A nanobody against a plant hexosyltransferase, one set of changes at a time

The target is a hexosyltransferase from Spermatophyta, the seed plants; the chain shown may be a single domain of it.

Target sequence: MNCFGGNDQNDEAKFRNPKFVSLLNHLRFYLPEIHPSLEKVVLLDDDVVVQKDLTVLFSLDLHGNVNGAVETCLEGFHRFYRYLNFSDTRISAKFDPQACGWAIGMNIFDLIAWKRANVTSRYHNWQEQNADRMLWKTGTLPAGLLTFYGLVEPLDRRCMCLV

Starting nanobody, with residues numbered sequentially along the chain as shown: QVQLVESGGGLVQAGGSLRLSCAASGYVSTIKVMGWFRQAPGKEREGVAAMILRVGLTLYADSVKGRFTISRDKGKNTVYLQMDSLKPEDTATYYCAALSVRRGRLLPTQWGQGTQVTVSS

The structures and effects described here were computed with a structure prediction model, not measured, and may not reflect real binding.

Shown here is the starting nanobody carrying I52F/L59F, which was predicted to underperform it by a wide margin in binding the target. Both positions lie in CDR2. In the starting design, the binder's I52 rested against the target's L27, Y30, E33 and I34, and its L59 against the target's H26, L27 and Y30. The model could not place the variant reliably, so its new contacts cannot be read. Perhaps two bulky aromatic rings were too large for the space that the aliphatic side chains had filled. The starting design remained the current lead.

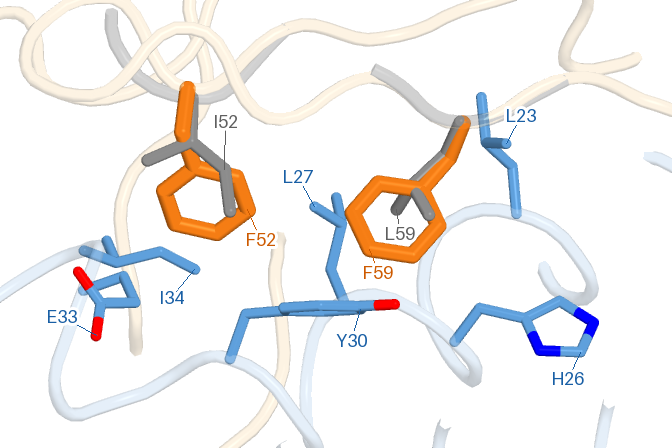
Close-up of I52F and L59F, with the old side chains in gray, the new ones in orange and the target's L23, H26, L27, Y30, E33 and I34 in blue; the variant is laid onto the earlier design's pose. Only one of the repeated predictions is pictured each time, with dashes for its possible hydrogen bonds; a bond that most other predictions lack is treated as absent in the text.

With A50Y/L57W/L59Q in place, the binder was predicted to fall far below the current lead. All three mutations are in CDR2. In the lead, the binder's small A50 sat on the target's L23, L57 touched the target's Y30, and L59 covered H26, L27 and Y30. Again no dependable placement emerged. Two large aromatics arriving together may have crowded the helix surface, but the three changes cannot be separated. None was kept.

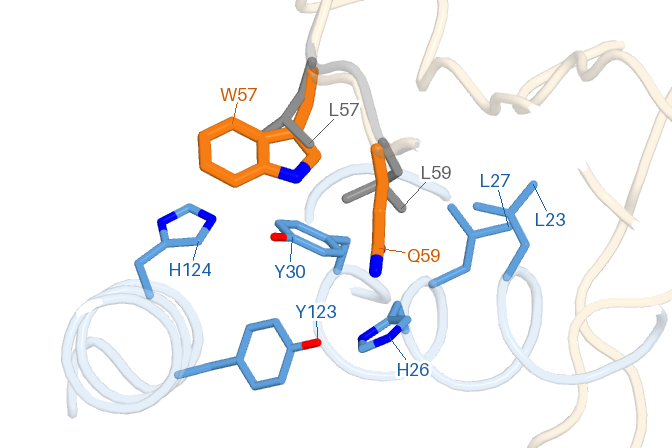
Close-up of L59Q and L57W near the target's L23, H26, L27, Y30, Y123 and H124, with the variant laid onto the earlier design's pose.

Binding strength for the L57I/L107N variant seemed, by prediction, higher than for the current lead. In CDR2, the binder's I57 kept the contact with the target's Y30 that L57 had made. In CDR3, L107 had only grazed the target's L24, and N107 made light contact with R16, L24 and D46. Elsewhere, the binder's K32 reached the target's H35, A50 reached L27, and the backbone at V101 gained a hydrogen bond to H35. The substitutions themselves changed little directly, so the contacts only partly explain the gain. Both mutations were carried forward.

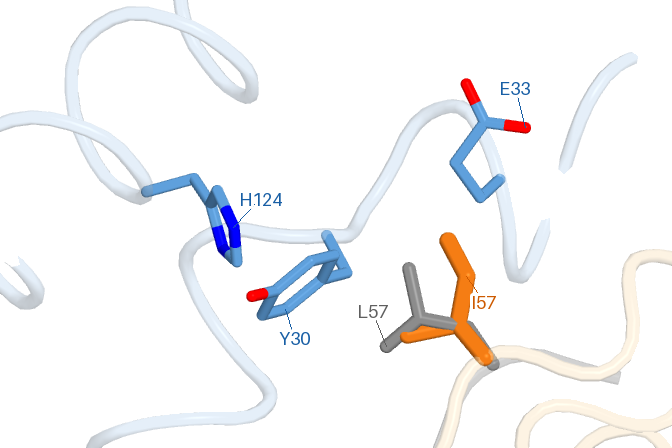
Close-up of L57I near the target's Y30, E33 and H124.

Once V55T/I57T/L99I was in the sequence, affinity was predicted to be higher. In CDR2, the binder's V55 had only brushed the target's E33, whereas T55 lay against it and formed a hydrogen bond. T57 kept the contact with the target's Y30 and added another hydrogen bond to E33. In CDR3, I99 settled more fully than L99 against the target's L24 and L27. The salt bridge between the binder's R54 and the target's E33 disappeared. A plausible reason for the net gain is that the small hydroxyl side chains suited the acidic E33 better than purely greasy ones. This triple mutant became the current lead.

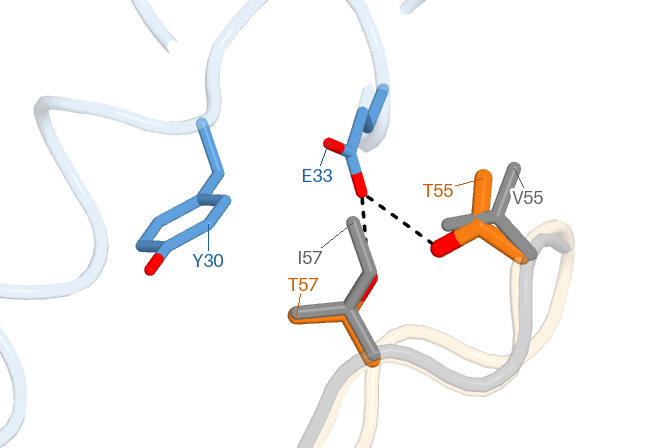
Close-up of I57T and V55T near the target's Y30 and E33.

Were T55I/G104I to be made, recognition of the target was expected to deteriorate. In CDR2, the binder's I55 still touched the target's E33 but lost the hydrogen bond that T55 had made, since an isoleucine side chain cannot form one; this may have contributed to the decline. In CDR3, I104 preserved the backbone pairing of G104 with the target's L44 and also met F58. The binder's E44 lost its contact with the target's N17, and K32 lost H35. The lead was unchanged.

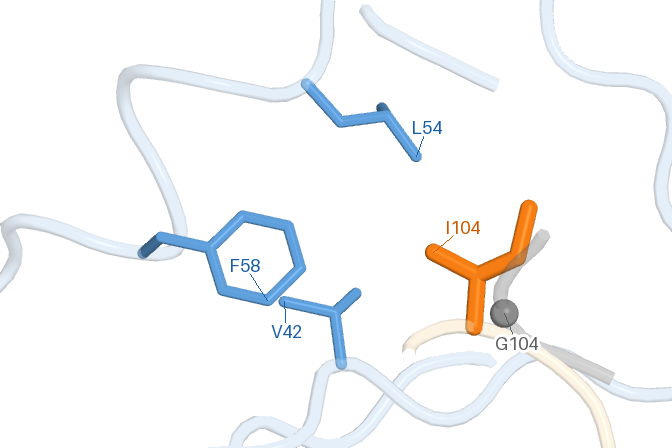
Close-up of G104I near the target's V42, L54 and F58.

Shown next is the lead carrying A50W/R54Q/T55I, which was predicted to bind the target far less well than the lead itself. All three positions are in CDR2. Beforehand, the binder's A50 touched the target's L23, the R54 side chain lay on E33 and P36 with a hydrogen bond to the backbone of E33, and T55 bonded to E33. The model offered no trustworthy arrangement for the variant. The great size of tryptophan in place of alanine is a likely obstacle, though the other two mutations may share the blame. The lead stood.

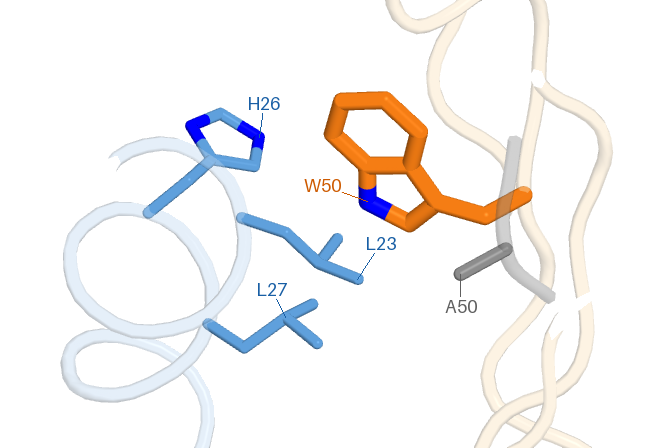
Close-up of A50W near the target's L23, H26 and L27.

With K32P/V101L/N107L in place, the binder was predicted to outperform the current lead. In CDR1, the binder's K32 had touched the target's I34 and H35; P32 kept only I34. In CDR3, L101 still covered the target's H35 but lost the backbone hydrogen bond made at V101, and L107 touched D46 where N107 had bonded to it. The binder's F37 gained L24 and R105 gained D46, while I52 lost L27. Nonpolar side chains may simply suit the neighborhood of I34 better than a charged lysine, but contacts went both ways and do not settle the matter. All three mutations were kept, which returned position 107 to its original leucine.

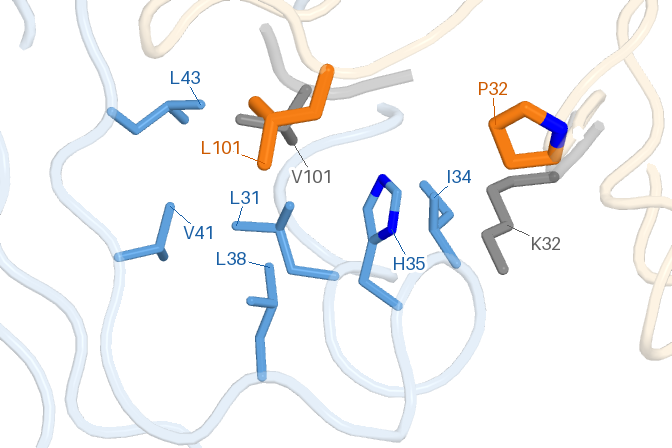
Close-up of V101L and K32P near the target's L31, I34, H35, L38, V41 and L43.

Binding strength for the I52T/R54E/L59Q variant seemed, by prediction, lower than for the current lead. These are CDR2 positions. The binder's T52 gained a hydrogen bond to the target's E33 but gave up the contacts of I52 with Y30 and I34. Q59 bonded to Y30, yet lost H26 and L27. E54 kept only a faint contact with E33, in place of the R54 hydrogen bond to that residue's backbone. Putting one acid beside another probably caused repulsion there. The lead was retained.

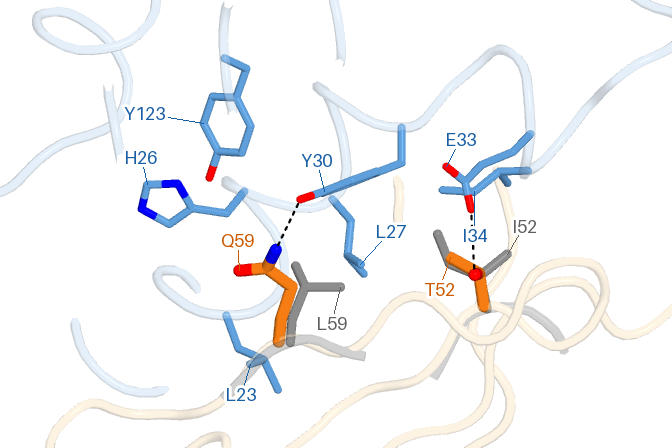
Close-up of L59Q and I52T near the target's L23, H26, L27, Y30, E33, I34 and Y123.

Once T55V/R105D/P108A was in the sequence, affinity was predicted to be much lower. In CDR3, the binder's R105 had lain along the target's L44, D45 and D46, its side chain bonded to the backbone of D45 and V48. D105 retained only weak contact with L43 and L44, and A108 lost the contacts of P108 with F20 and L24. In CDR2, V55 lost the bond to E33. An acid facing the target's D45 and D46 is probably unfavorable, though three changes came together. None was adopted.

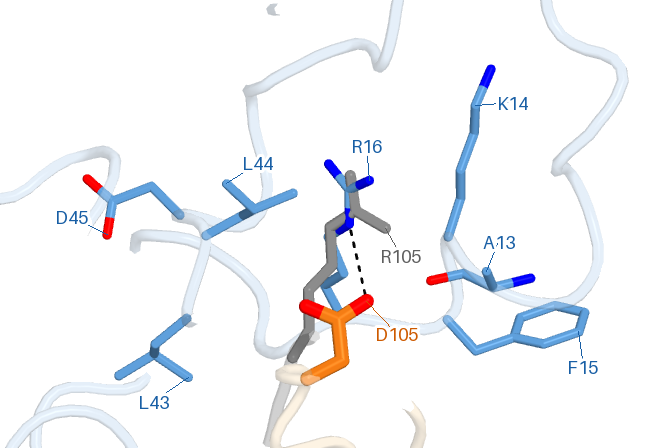
Close-up of R105D near the target's A13, K14, F15, R16, L43, L44 and D45.

Were L59Q/R103G/L106S to be made, recognition of the target was expected to deteriorate severely. In CDR2, the binder's Q59 again bonded to the target's Y30 but left H26 and L27. In CDR3, S106 formed a hydrogen bond to the backbone of L24 but lost the hold of L106 on L27 and I34. R103 had been only marginally in contact, so G103 gave up little. The likeliest reason is that polar side chains replaced greasy ones on a greasy surface. The lead did not change.

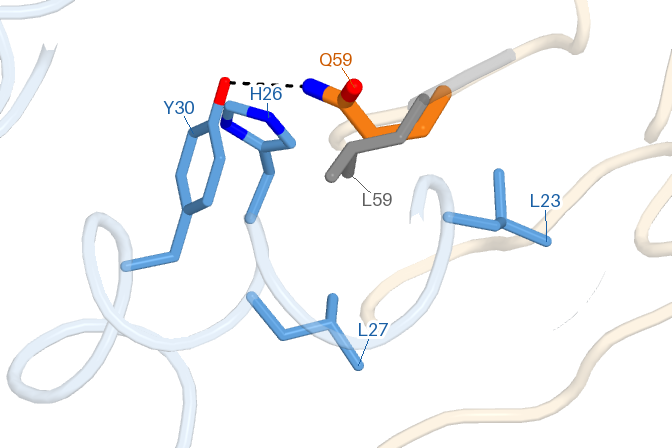
Close-up of L59Q near the target's L23, H26, L27 and Y30.

Shown here is the lead carrying T55N/R105I, which was predicted to underperform it in binding the target. In CDR2, the binder's N55 made only slight contact with the target's E33 and lost the hydrogen bond of T55. In CDR3, I105 stayed against the target's L44 and D46 but lost the bonds that R105 had made to the backbone of D45 and V48. An isoleucine side chain cannot replace those bonds, which may account for part of the loss. The lead was kept.

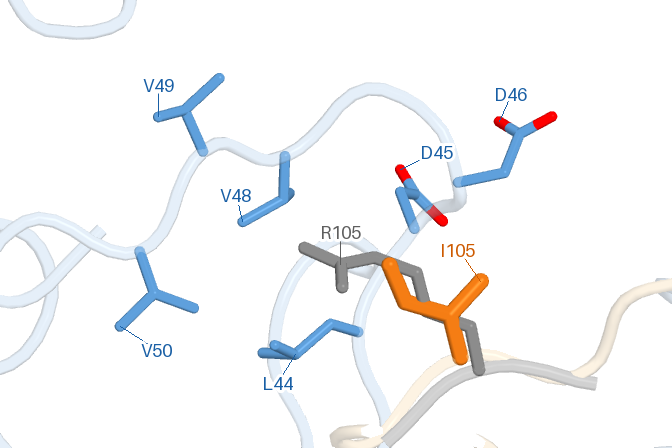
Close-up of R105I near the target's L44, D45, D46, V48, V49 and V50.

With T55A/L106D in place, the binder was predicted to fall far short of the current lead. In CDR2, the binder's A55 still touched the target's E33 but could not bond to it. In CDR3, D106 kept I34 and gained a hydrogen bond to H35, yet lost L27. The side-chain bond from R54 to the backbone of E33 also vanished. A charged aspartate probably fits poorly where leucine had met the target's greasy L27 and I34. Neither mutation was carried on.

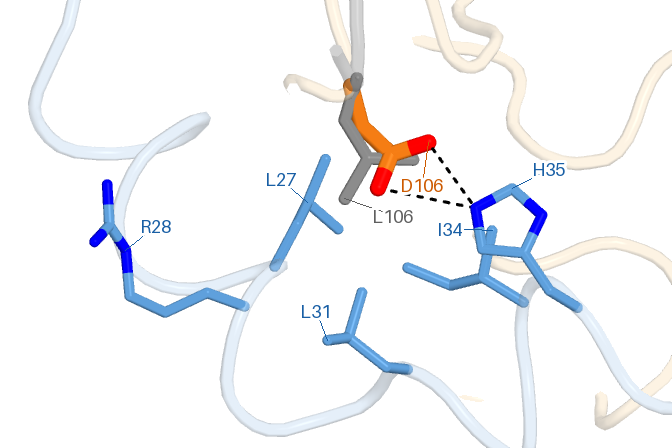
Close-up of L106D near the target's L27, R28, L31, I34 and H35.

Binding strength for the A50R/I52V variant seemed, by prediction, far lower than for the current lead. Both sites are in CDR2. The binder's R50 actually gained contacts, touching the target's L23 and L27 and bonding to the backbone of L23. V52, however, had only weak contact with L27, E33 and I34, where I52 had rested firmly on Y30, E33 and I34. Valine's shorter side chain may have left that surface poorly covered, although the size of the drop is not fully explained. The lead remained.

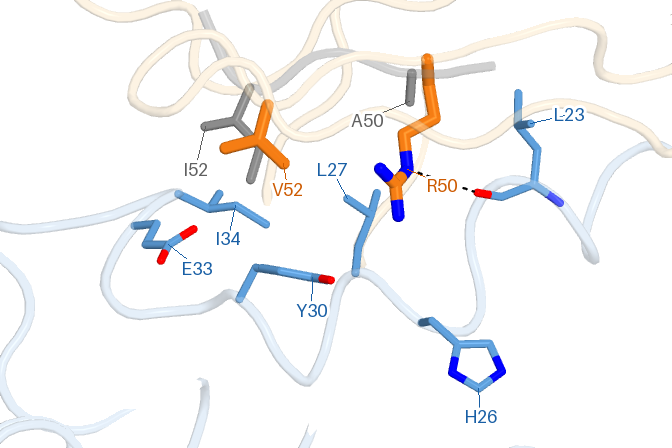
Close-up of I52V and A50R near the target's L23, H26, L27, Y30, E33 and I34.

Once I52W/R105W was in the sequence, affinity was predicted to be much lower. The mutations replaced the binder's I52 in CDR2, which met the target's Y30, E33 and I34, and R105 in CDR3, which held the loop around D45 and V48. No reliable placement was obtained, so the fate of each contact is unknown. Two large aromatic side chains may have been too bulky, but neither was tested alone. The lead was unaltered.

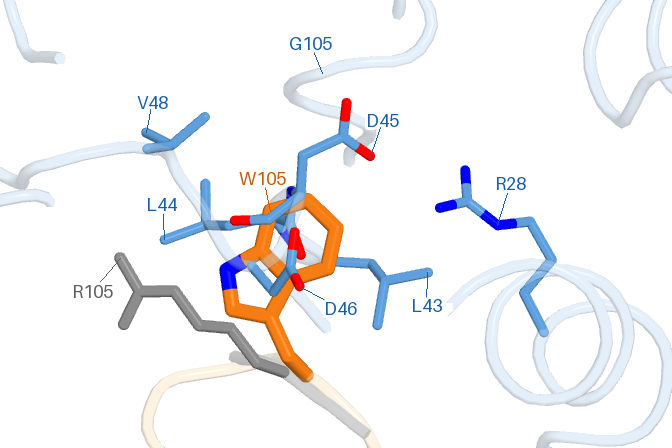
Close-up of R105W near the target's R28, L43, L44, D45, D46, V48 and G105, with the variant laid onto the earlier design's pose.

Were P32L/R105G to be made, recognition of the target was expected to deteriorate severely. In CDR1, the binder's L32 touched the target's I34 and also H35. In CDR3, G105 lost every contact that R105 had made, and the whole binder shifted on the target. Framework contacts went too, including those of F37 with F20 and E46 with K19. Glycine has no side chain with which to replace arginine's bonds, a probable cause of the loss. The lead stayed in place.

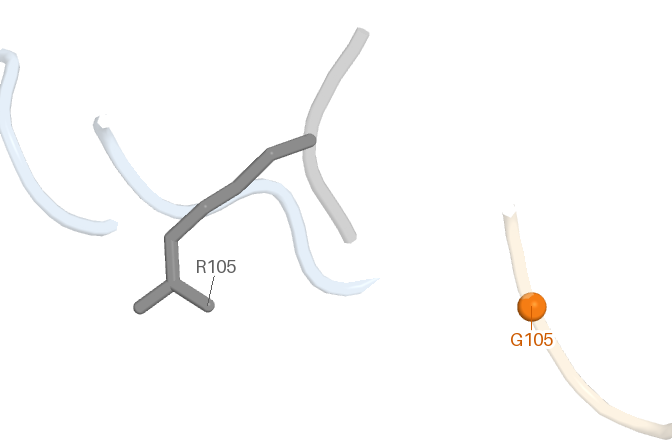
Close-up of R105G with the old binder laid onto the new pose, where no target residue is close enough to be drawn.

Shown here is the lead carrying I99L/G104D/P108L, which was predicted to bind the target far less well than the lead. All three are CDR3 positions, and all three lost their contacts: I99 with the target's L24 and L27, G104 with the backbone of L44, and P108 with F20 and L24. The binder moved to a different pose, and its E44 and R45 let go of N17. Aspartate at 104 would add negative charge near the target's D45 and D46, which may have helped to dislodge the loop. The lead was kept.

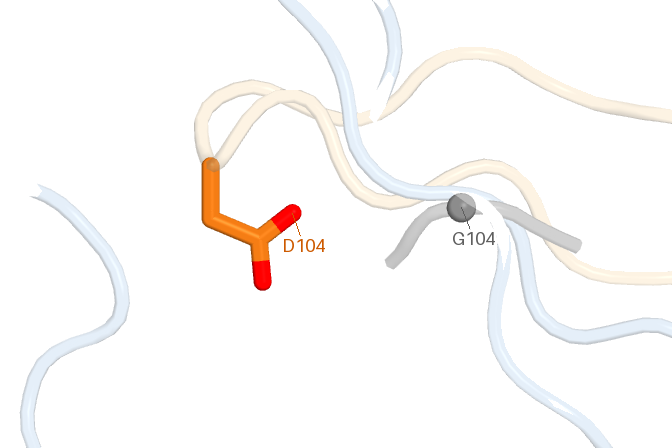
Close-up of G104D with the old binder laid onto the new pose, where no target residue is close enough to be drawn.

With L101V/G104N/R105D in place, the binder was predicted to fall far below the current lead. All three mutations are in CDR3. The binder's V101 still covered the target's H35 and regained a backbone hydrogen bond to it, and N104 preserved the backbone pairing with L44. D105, by contrast, made only glancing contact with R28, L43 and L44, losing the bonds to the backbone of D45 and V48. Repulsion from the target's nearby acids is again a reasonable inference. Nothing was carried forward.

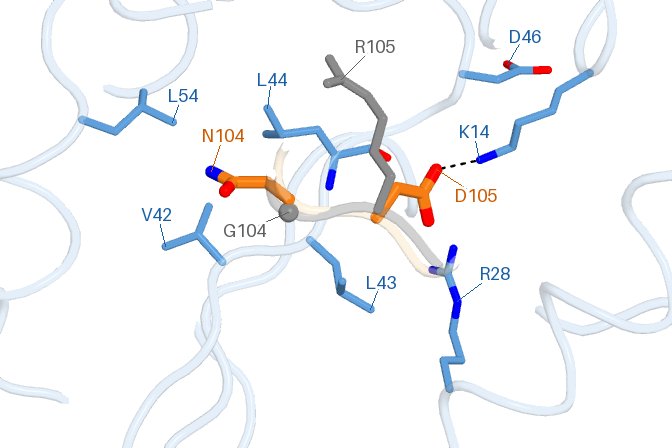
Close-up of R105D and G104N near the target's K14, R28, V42, L43, L44, D46 and L54.

Binding strength for the V33G/T57N/I99W variant seemed, by prediction, lower than for the current lead. In CDR1, the binder's G33 lost the contacts of V33 with the target's L27 and I34. In CDR2, N57 kept the bond to E33 but lost Y30. In CDR3, W99 held L24 and L27 and added I34. The framework backbone bonds from R45 to N17 and from G47 to K19 were lost as well. Glycine's missing side chain probably left a gap that the larger tryptophan did not make good. The lead was unchanged.

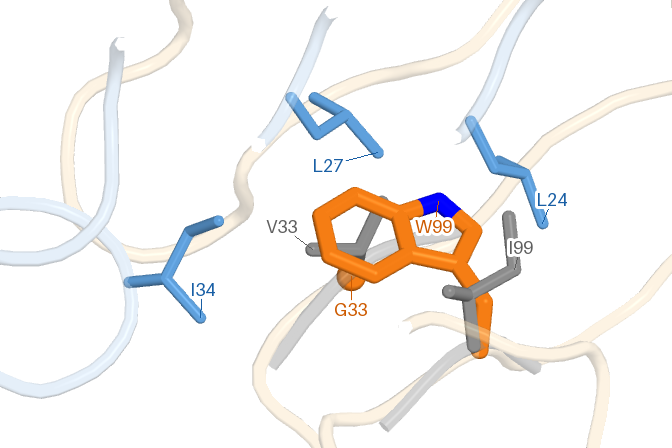
Close-up of I99W and V33G near the target's L24, L27 and I34.

The best design overall was therefore the one that took on K32P/V101L/N107L, predicted to bind far better than the starting nanobody. It differs from the start by K32P, V55T, L57T, L99I and V101L.

Final nanobody: QVQLVESGGGLVQAGGSLRLSCAASGYVSTIPVMGWFRQAPGKEREGVAAMILRTGTTLYADSVKGRFTISRDKGKNTVYLQMDSLKPEDTATYYCAAISLRRGRLLPTQWGQGTQVTVSS

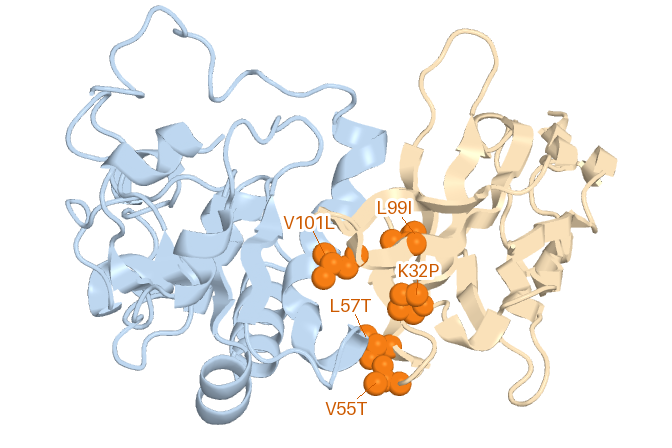
The whole final complex, with the target in pale blue, the binder in pale orange and the side chains that differ from the start as orange spheres.

Taken together, the predictions favor a binder that lays a greasy surface on the target's helix, from L23 to I34, and frames it with a few well-placed polar contacts. At the binder's position 52, isoleucine was favored over larger aromatics, shorter valine and polar threonine. Leucine was favored at 59 and 106, where every polar replacement came in a weaker candidate, as did phenylalanine at 59. Position 50 seems to want something small, since tyrosine, tryptophan and arginine all appeared in much weaker ones. Isoleucine at 99 and valine at 33 complete this surface.

Beside the target's E33, threonine at 55 and 57 is favored, because it can both touch and bond; at 55, isoleucine, valine, alanine and asparagine all lost the bond wherever contacts could be read. Arginine at 105 has the most consistent support: aspartate, isoleucine, tryptophan and glycine there all accompanied a predicted loss. Its long side chain reaches the backbone of D45 and V48. Glycine at 104 pairs with the backbone of L44, and proline at 32 and leucine at 101 suit I34 and H35. The framework contacts with N17, K19 and R133 were never mutated directly, so they are best left alone.

What to avoid is acid near E33, D45 or D46, bulk at 50 or 52, and polar groups where leucine covers the helix. Every candidate combined at least two mutations, so these lessons rest on recurring patterns, not on isolated effects.